# Antibody substitutions against an alpha-D-phosphohexomutase domain

The target is the alpha-D-phosphohexomutase C-terminal domain-containing protein from Rhabditida.

Target sequence: MANYLASQNLNMKKQLFNIYNKYGFHLIRNSYWTVPENNVTKKLFNNLRENGKYPVNIDGNNCEEKYVVKHVRDLNTGFDSSQPNNKAILPLSTTSDMITFTLASGSLVTLRASGTEPKIKYYIELQTEPGKTENDLEQVENELNQLENNVVQTLLQPEKYGLISR

Starting antibody Fv, numbered sequentially along each chain: VH: QVQLQESGPGLVKPSETLSLTCTVSGYSITRGYSWNWIRQPFGKGLEWMGYINSKGNTLFNPSLKNRVTISRDTSKNQFSLKLSSVTAADTAVYYCARLAEILMIDYWGQGTTVTVSS VL: DIQMTQSPSSLSASVGDRVTITCRASQDINDALNWYQQKPGKAPKLLIYYAEELQSGVPSRFSGSGSGTDYTFTISSLQPEDIATYFCQQGNNYPLTFGGGTKLEIK

Backbone model:
Amino acid sequence: MANYLASQNLNMKKQLFNIYNKYGFHLIRNSYWTVPENNVTKKLFNNLRENGKYPVNIDGNNCEEKYVVKHVRDLNTGFDSSQPNNKAILPLSTTSDMITFTLASGSLVTLRASGTEPKIKYYIELQTEPGKTENDLEQVENELNQLENNVVQTLLQPEKYGLISR
Amino acid sequence: QVQLQESGPGLVKPSETLSLTCTVSGYSITRGYSWNWIRQPFGKGLEWMGYINSKGNTLFNPSLKNRVTISRDTSKNQFSLKLSSVTAADTAVYYCARLAEILMIDYWGQGTTVTVSS
Amino acid sequence: DIQMTQSPSSLSASVGDRVTITCRASQDINDALNWYQQKPGKAPKLLIYYAEELQSGVPSRFSGSGSGTDYTFTISSLQPEDIATYFCQQGNNYPLTFGGGTKLEIK
């Protein structure tokens, strides 16, 4: 029994990495920072909006192509640069702060306010090119960590807003 | 309003390939989101089969052992499922679905029943 | 794969009762937990996403909470139209995985 179960787990692990090799790695990061005061969340999201001038990259001054913002969708304002006339097709939410950035690399970053907790939550999806193997996992995880650091430093700015880490 | 509709044969013989198509209206499958197939054997839970995203990249559930192919026809705003070498265990209701970037499924098709029987 | 253990598998309650359903993930899923309602013969419908957020058009008697590995879905006052099977789904890792479901019936 134990040898059979260990063999099945190894086969499933091999199948997963074969899928990643053929189609690329698909890694996700969900996390949040705690907001110290009620008005900080609104201030943060309003600053990201800058009267319609959303951030153009998420790596500060490095200007790496993969961190360039290609599309922005803002459910609060109805702005959606991926649609004609920059208007969203989706149902709008006037009470929820949620902004999605699509990067030139194809990665997605969503920031949102929690409806019930003093948190700003973020979702990151990193997708890599095909051809990577299990030996590349550490590098791919480092790329995800770098992207997460860029999201935190550029978009959340915890020192500026007094955010408290998870 | 976004709508998804499955179509395809309701009966497939063992060892053959199951083929389904999802027609999407109200949103272009090349503009965003991931476009998914999910199945539900009768009286059982839901199983995610895989997706094709707005850029045409695919990912599949490794539990399906490379039997799954998902493709799209962007001119018809459709995406399709092929499941090879089917057995009676593949009898289920098949749903197409839209997966938002935070991995929630916000729109489901009505589902189509596929029976694998000789 | 992240396994989702949902309990109870079935539940019978009276109109007006508070109903609670739980999901436990085999590892931390970072609040990436969604709840679906599936009425007999119908496709699932999203009710709650990211553990706590109510989908547009969903009645306020539905709510979600939890963190880490343990998540809870609540109907504050059960209504006759809430007869359905309820599923949780994690969205932290591919492959996406679902709980086994809870069949809810009215006494």
């Amino acid at each position: 029994m134990a040898n059979y179960l260990a063999s099945q787990n190894l086969n499933m692990k091999k199948q997963l990495f074969n899928i990643y090799n053929k189609y690329g790695f698909h890694l996700i990061r969900n996390s949040y920072w705690t907001v110290p005061e009620n008005n900080v969340t609104k201030k943060l999201f309003n600053n990201l909006r800058e009267n319609g001038k959303y951030p153009v990259n998420i790596d500060g001054n490095n200007c790496e192509e993969k961190y360039v913002v290609k599309h922005v969708r803002d459910l609060n304002t109805g702005f959606d640069s991926s649609q004609p006339n920059n208007k969203a097709i989706l149902p709008l939410s006037t009470t929820s702060d949620m902004i999605t950035f699509t990067l030139a690399s194809g990665s997605l970053v969503t920031l949102r306010a929690s409806g019930t907790e003093p948190k700003i939550k973020y979702y990151i999806e990193l997708q890599t090119e095909p051809g990577k193997t299990e030996n590349d996992l550490e590098q791919v995880e480092n790329e995800l960590n770098q992207l997460e650091n860029n999201v935190v430093q550029t978009l959340l700015q915890p020192e500026k807003y007094g955010l408290i880490s998870r | 309003q976004v709508q998804l509709q499955e179509s395809g044969p309701g009966l497939v013989k063992p060892s053959e390939t199951l083929s389904l198509t999802c027609t999407v209206s109200g949103y272009s499958i090349t503009r965003g989101y991931s476009w998914n197939w999910i199945r539900q054997p009768f009286g059982k839970g839901l199983e995610w089969m895989g997706y094709i995203n707005s850029k045409g990249n695919t990912l599949f559930n490794p539990s399906l052992k490379n039997r799954v192919t998902i493709s799209r026809d962007t001119s018809k705003n459709q995406f399709s499922l092929k499941l090879s070498s089917v057995t009676a265990a593949d009898t289920a209701v098949y749903y197409c679905a839209r997966l938002a970037e935070i991995l929630m499924i916000d729109y489901w098709g009505q589902g189509t029943t596929v029976t694998v029987s000789s | 794969d992240i396994q989702m253990t949902q309990s109870p598998s079935s539940l019978s309650a009276s109109v007006g009762d508070r109903v609670t359903i739980t999901c436990r993930a085999s590892q931390d899923i970072n609040d990436a937990l969604n709840w679906y309602q599936q009425k007999p013969g119908k496709a699932p419908k999203l009710l709650i996403y990211y553990a706590e957020e109510l989908q547009s058009g969903v009645p306020s008697r539905f709510s979600g909470s939890g963190s880490g590995t343990d998540y809870t879905f609540t109907i504050s006052s059960l209504q006759p139209e809430d007869i359905a099977t309820y599923f949780c789904q994690q969205g932290n890792n591919y492959p996406l995985t679902f709980g086994g479901g809870t069949k809810l019936e009215i006494k």

All structures and binding changes here are computed predictions, not laboratory measurements.

## Design 1

Problem: Rate light-chain N30Q as positive, negative or null for affinity.

Solution: Strongly negative, by prediction. In CDR-L1, Asn30 rests against the target's own Asn30 and hydrogen-bonds to target Arg166. Glutamine keeps the amide and adds one carbon, yet no reliable complex emerges. The contacts do not explain so large a loss.

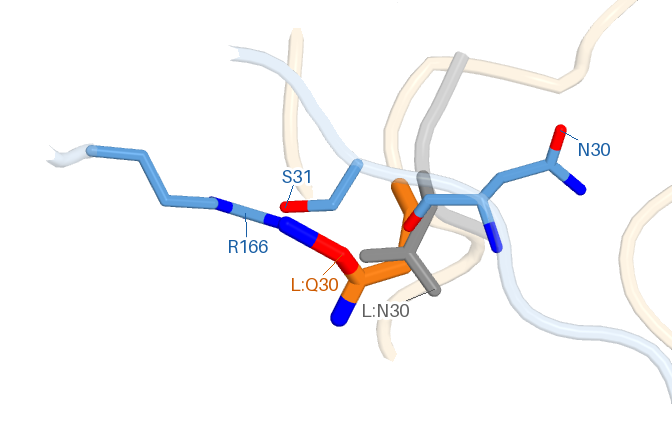
Light-chain N30Q near target Asn30 and Arg166, with the old side chain gray, the new one orange and target residues blue. The close-ups each come from a single predicted structure, whose polar contacts are dashed; the description keeps to bonds found in a majority of the models.

## Design 2

Problem: Imagine a version differing from the running best only by heavy-chain L59N/E101S. How would its affinity compare?

Solution: Predicted affinity is far lower. Leu59 in CDR-H2 packs against target Tyr20 and His26. Glu101 in CDR-H3 forms a salt bridge with target Arg73 and lies against Thr100 and Leu108. The variant has no dependable placement. Losing the charge is a plausible cause, but neither substitution is isolated.

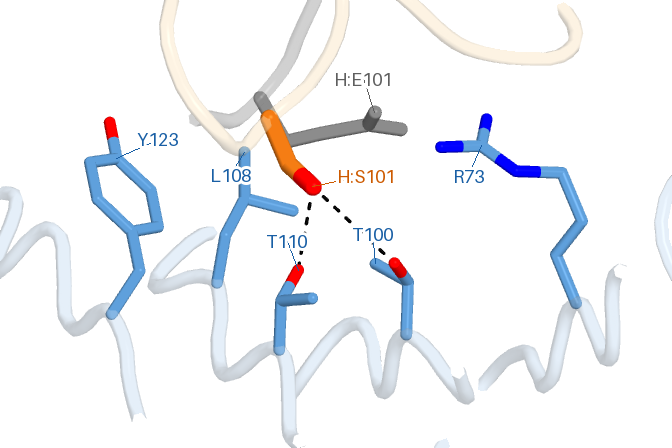
Heavy-chain E101S near target Arg73, Thr100 and Leu108.

## Design 3

Problem: Does light-chain Y94F bring stronger binding than the running best?

Solution: No, modelled binding weakens sharply. Tyr94 in CDR-L3 lies on the target's strand residues His26, Ile28 and Glu125, and hydrogen-bonds to Glu125. With phenylalanine, the binding mode becomes uncertain. Since only the hydroxyl is removed, its bond to the carboxylate probably matters.

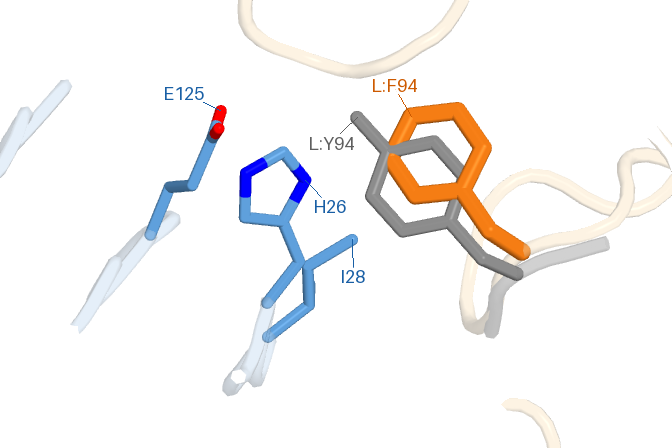
Light-chain Y94F near target His26, Ile28 and Glu125.

## Design 4

Problem: Is light-chain N92P positive, negative or null for affinity?

Solution: The prediction is strongly negative. Asn92 in CDR-L3 hydrogen-bonds to target Asn30, while the proline variant finds no convincing fit. Proline lacks a polar side chain and restricts the backbone, and either could be responsible.

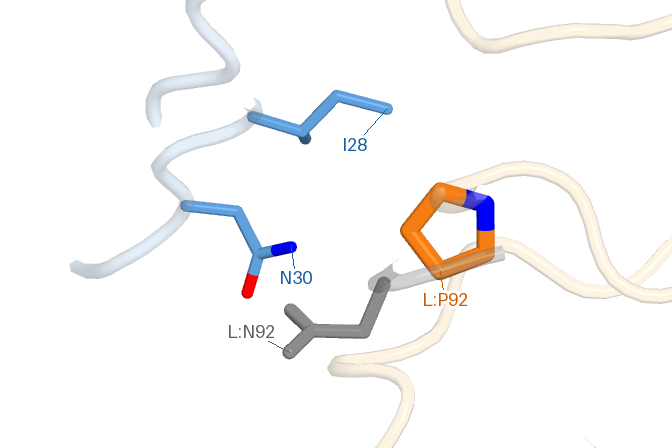
Light-chain N92P near target Ile28 and Asn30.

## Design 5

Problem: Suppose the running best gains only heavy-chain E101F. How would affinity compare?

Solution: It is expected to be much lower, and the complex cannot be placed with confidence. Phenylalanine might suit target Leu108, but it cannot replace the salt bridge to Arg73. Hydrophobic bulk seems a poor substitute for this charge.

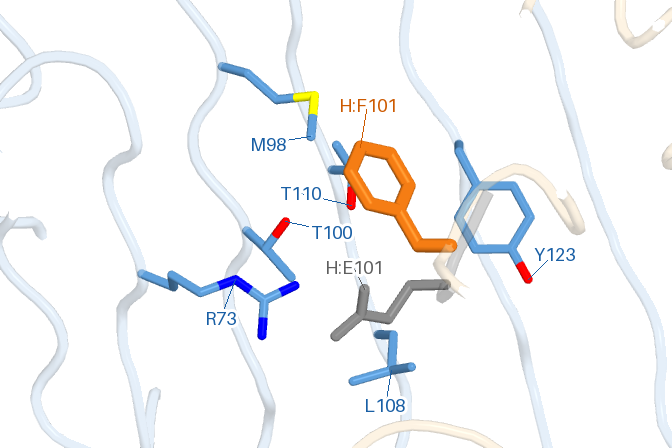
Heavy-chain E101F, laid onto the earlier design's pose, near target Arg73, Thr100 and Leu108.

## Design 6

Problem: Does heavy-chain Y33F/E101G strengthen binding?

Solution: No, predicted binding falls steeply, leaving no trustworthy structure. Tyr33 in CDR-H1 packs on target Arg73 and Leu90, so both substitutions alter partners of Arg73. Removing the acid at 101 may be enough, and the effect of Y33F remains unknown.

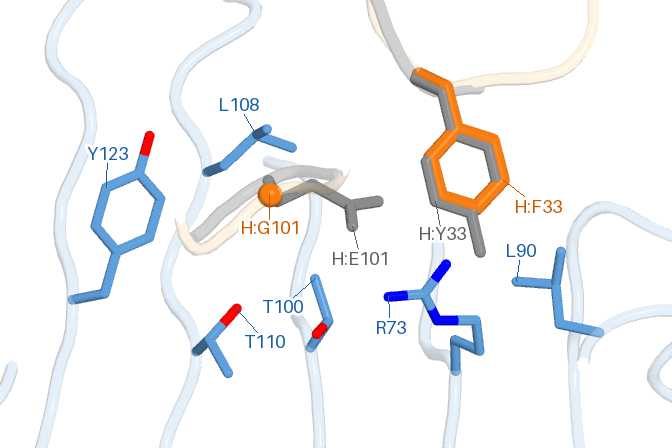
Heavy-chain Y33F/E101G near target Arg73, Leu90 and Thr100.

## Design 7

Problem: Rate heavy-chain Y107F as positive, negative or null for affinity.

Solution: Null, most likely. Tyr107 in CDR-H3 only grazes target Pro91, and phenylalanine makes no lasting contact. This peripheral hydroxyl appears dispensable. The starting antibody remains the running best.

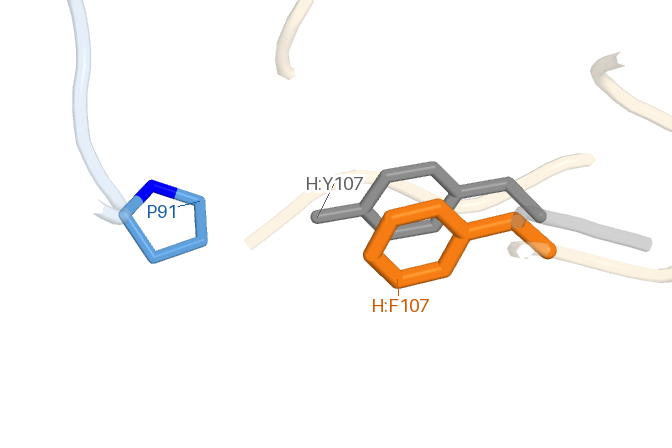
Heavy-chain Y107F near target Pro91.

## Design 8

Problem: Imagine changing the running best only by heavy-chain R31S/F60I. How would affinity compare?

Solution: Predicted affinity is higher, and this becomes the running best. In CDR-H1, Arg31 hydrogen-bonds to the backbone of target Ser82, whereas serine bonds to Gln83 in the same loop. In CDR-H2, Ile60 keeps the packing of Phe60 on the helical target residue Tyr23, though heavy-chain Leu59 loses touch with Tyr20. Smaller side chains may fit more comfortably, but the credit cannot be divided.

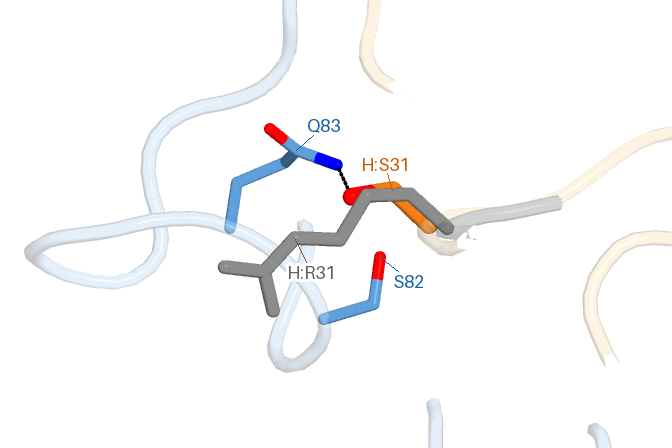
Heavy-chain R31S near target Ser82 and Gln83.

## Design 9

Problem: Does heavy-chain T58I bind more strongly than the running best?

Solution: Yes, stronger binding is predicted, and the substitution is kept. Threonine and isoleucine at this CDR-H2 position both pack on target Tyr23, but the larger, nonpolar isoleucine probably covers the ring better. Heavy-chain Asn57 also gains a hydrogen bond to target Gln127, and Leu59 regains its contact with Tyr20.

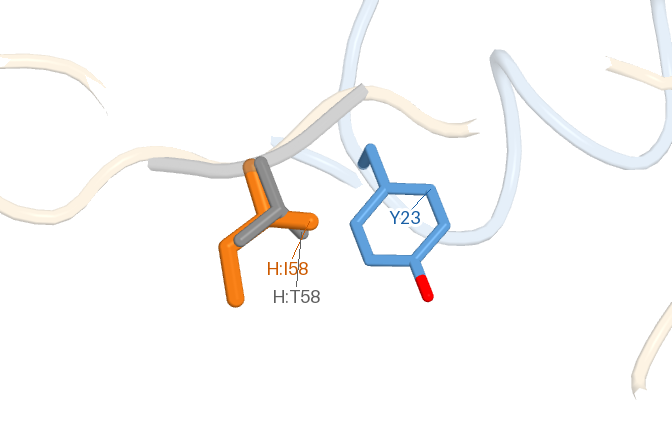
Heavy-chain T58I near target Tyr23.

## Design 10

Problem: Is heavy-chain Y51S/I58S positive, negative or null for affinity?

Solution: Negative, by prediction. Tyr51 in CDR-H2 hydrogen-bonds to target His26, Glu125 and Gln127, while serine makes no stable contact. Ser58 still meets target Tyr23, with less nonpolar surface. Heavy-chain Asn57, Leu59 and Pro62 also lose contacts, suggesting that the pair loosens this whole region.

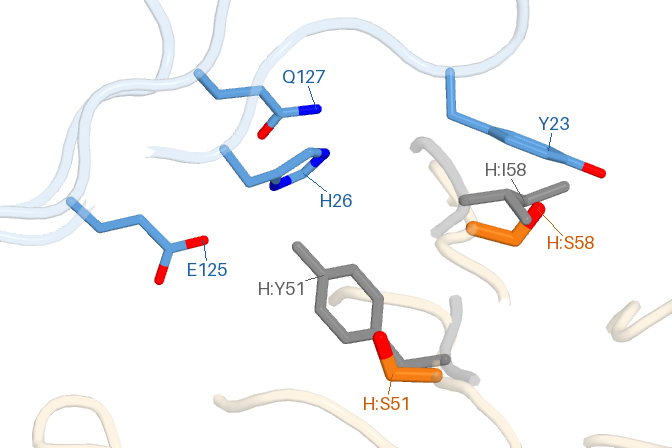
Heavy-chain Y51S/I58S near target Tyr23, His26, Glu125 and Gln127.

## Design 11

Problem: Picture the running best with only heavy-chain E101G added. How would affinity compare?

Solution: Computed affinity is far lower, with no settled binding mode. Glycine has no side chain to pair with target Arg73 or hydrogen-bond to Thr100, as glutamate does here. This substitution is damaging even without the Y33F of design 6.

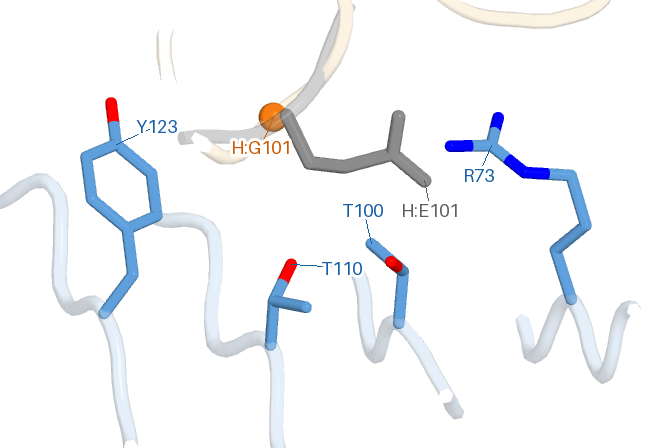
Heavy-chain E101G near target Arg73 and Thr100.

## Design 12

Problem: Does heavy-chain E101D bring stronger binding?

Solution: Yes, modelled binding strengthens, giving a new running best. Aspartate preserves the salt bridge to target Arg73 and the hydrogen bond and packing with Thr100. These unchanged contacts do not explain the gain, though a shorter, less flexible side chain may hold the charge in place more easily.

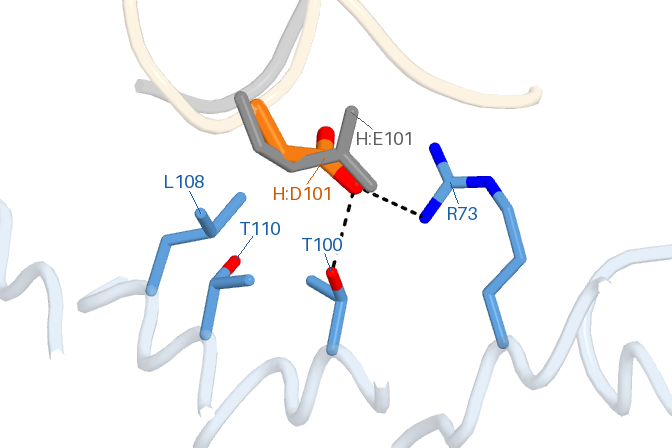
Heavy-chain E101D near target Arg73 and Thr100.

## Design 13

Problem: Rate heavy-chain L59N/L103S as positive, negative or null for affinity.

Solution: Positive, most likely, and both substitutions are carried forward. Asn59 keeps target His26 but gives up Tyr20. In CDR-H3, Ser103 loses leucine's packing on target Ile28, stays against Tyr123 and adds a hydrogen bond to it. Among other shifts, heavy-chain Tyr27 bonds to target Arg73 and Ile60 reaches Ile19, while light-chain Glu52 loses its bond to Ser114. The new polar contacts may outweigh the lost packing, but neither substitution is tested alone.

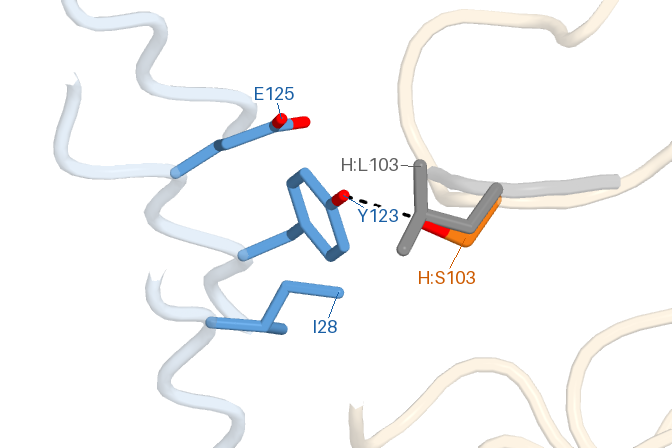
Heavy-chain L103S near target Ile28, Tyr123 and Glu125.

## Design 14

Problem: Imagine adding only heavy-chain S103R and light-chain D28N to the running best. How would affinity compare?

Solution: Lower affinity is predicted. Arg103 keeps the contacts with target Tyr123 and adds a salt bridge to Glu125, but heavy-chain Asp101 loses its backbone bond to target Thr110. In CDR-L1, Asp28 brushes target Arg166, and asparagine loses that contact. Crowding by arginine or removal of the negative charge could each outweigh the new salt bridge.

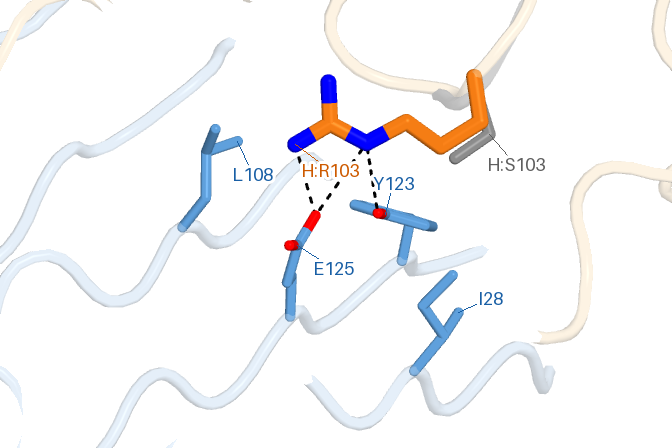
Heavy-chain S103R near target Tyr123 and Glu125.

## Design 15

Problem: Does heavy-chain S31G with light-chain L54I strengthen binding?

Solution: No, predicted binding matches the running best, which stays. Ser31 bonds to target Ser82 and Gln83. Glycine reaches both, and Arg73, through its backbone, so a side chain seems unnecessary here. Neither residue at position 54 in CDR-L2 stays in contact with the target.

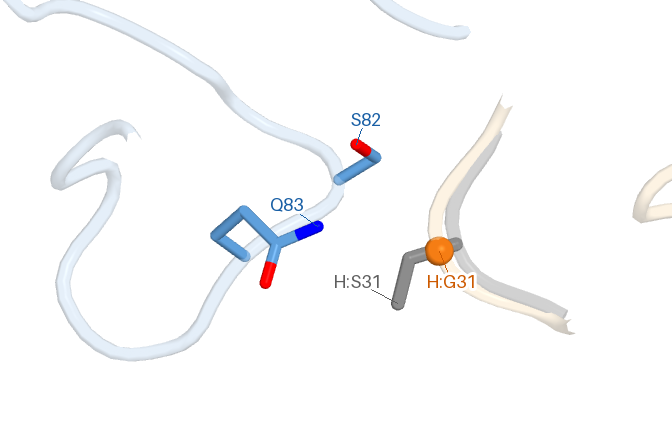
Heavy-chain S31G near target Ser82 and Gln83.

## Design 16

Problem: Is light-chain N30E/Y50Q positive, negative or null for affinity?

Solution: Null, by prediction, so the pair is not adopted. Glu30 turns the hydrogen bond with target Arg166 into a salt bridge but stops packing on target Asn30. In CDR-L2, Tyr50 contacts target Asn30, Arg112 and Lys121, whereas glutamine retains only Arg112, now with a hydrogen bond. Gains and losses may cancel. Glutamate is as long as glutamine, so length alone is unlikely to explain design 1.

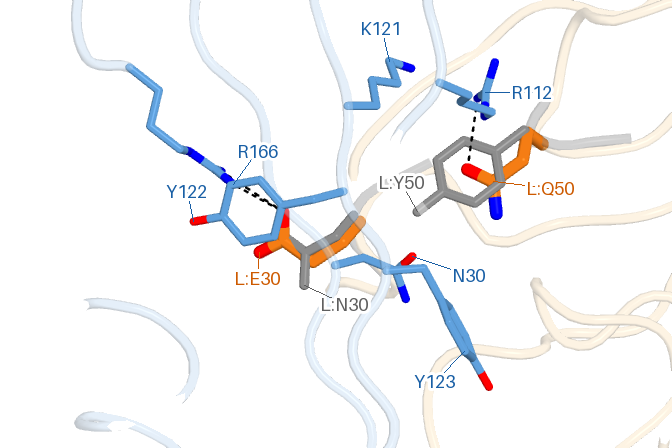
Light-chain N30E/Y50Q near target Asn30, Arg112, Lys121 and Arg166.

## What the target wants

Design 13 is the best overall, with far better predicted binding than the start. It carries heavy-chain R31S/T58I/L59N/F60I/E101D/L103S and the original light chain.

Final sequence: VH: QVQLQESGPGLVKPSETLSLTCTVSGYSITSGYSWNWIRQPFGKGLEWMGYINSKGNININPSLKNRVTISRDTSKNQFSLKLSSVTAADTAVYYCARLADISMIDYWGQGTTVTVSS VL: DIQMTQSPSSLSASVGDRVTITCRASQDINDALNWYQQKPGKAPKLLIYYAEELQSGVPSRFSGSGSGTDYTFTISSLQPEDIATYFCQQGNNYPLTFGGGTKLEIK

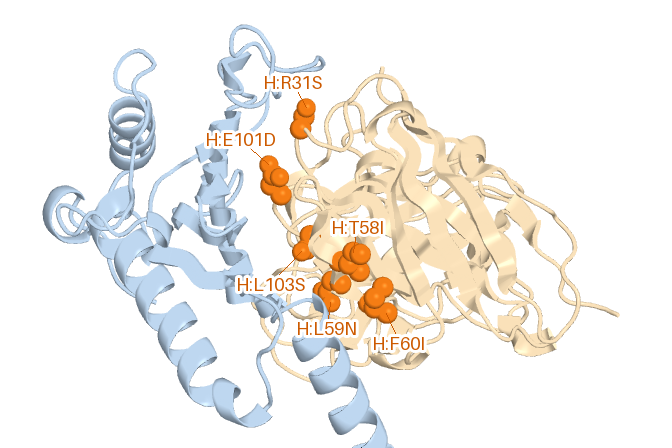
The final complex, with the target pale blue, the binder pale orange and side chains differing from the start as orange spheres.

The predictions favor an acid at heavy-chain 101, preferably aspartate, facing target Arg73 and Thr100. They also favor light-chain Tyr94, with its hydroxyl on target Glu125, and nonpolar isoleucine at heavy-chain 58 against target Tyr23.

Evidence from paired substitutions is less certain. It supports heavy-chain Tyr51 against target His26 and Glu125, Ile60 on the target helix, Asn59 beside His26, a small residue at 31 by the Ser82 loop, and serine at 103 bonding to Tyr123. Light-chain Asp31, Glu52 and Glu53 complement target Lys121 and Arg112, but are untested.

The predictions argue against removing the charge at heavy-chain 101, and against light-chain N30Q, Y94F and N92P. An added salt bridge alone does not guarantee better predicted binding.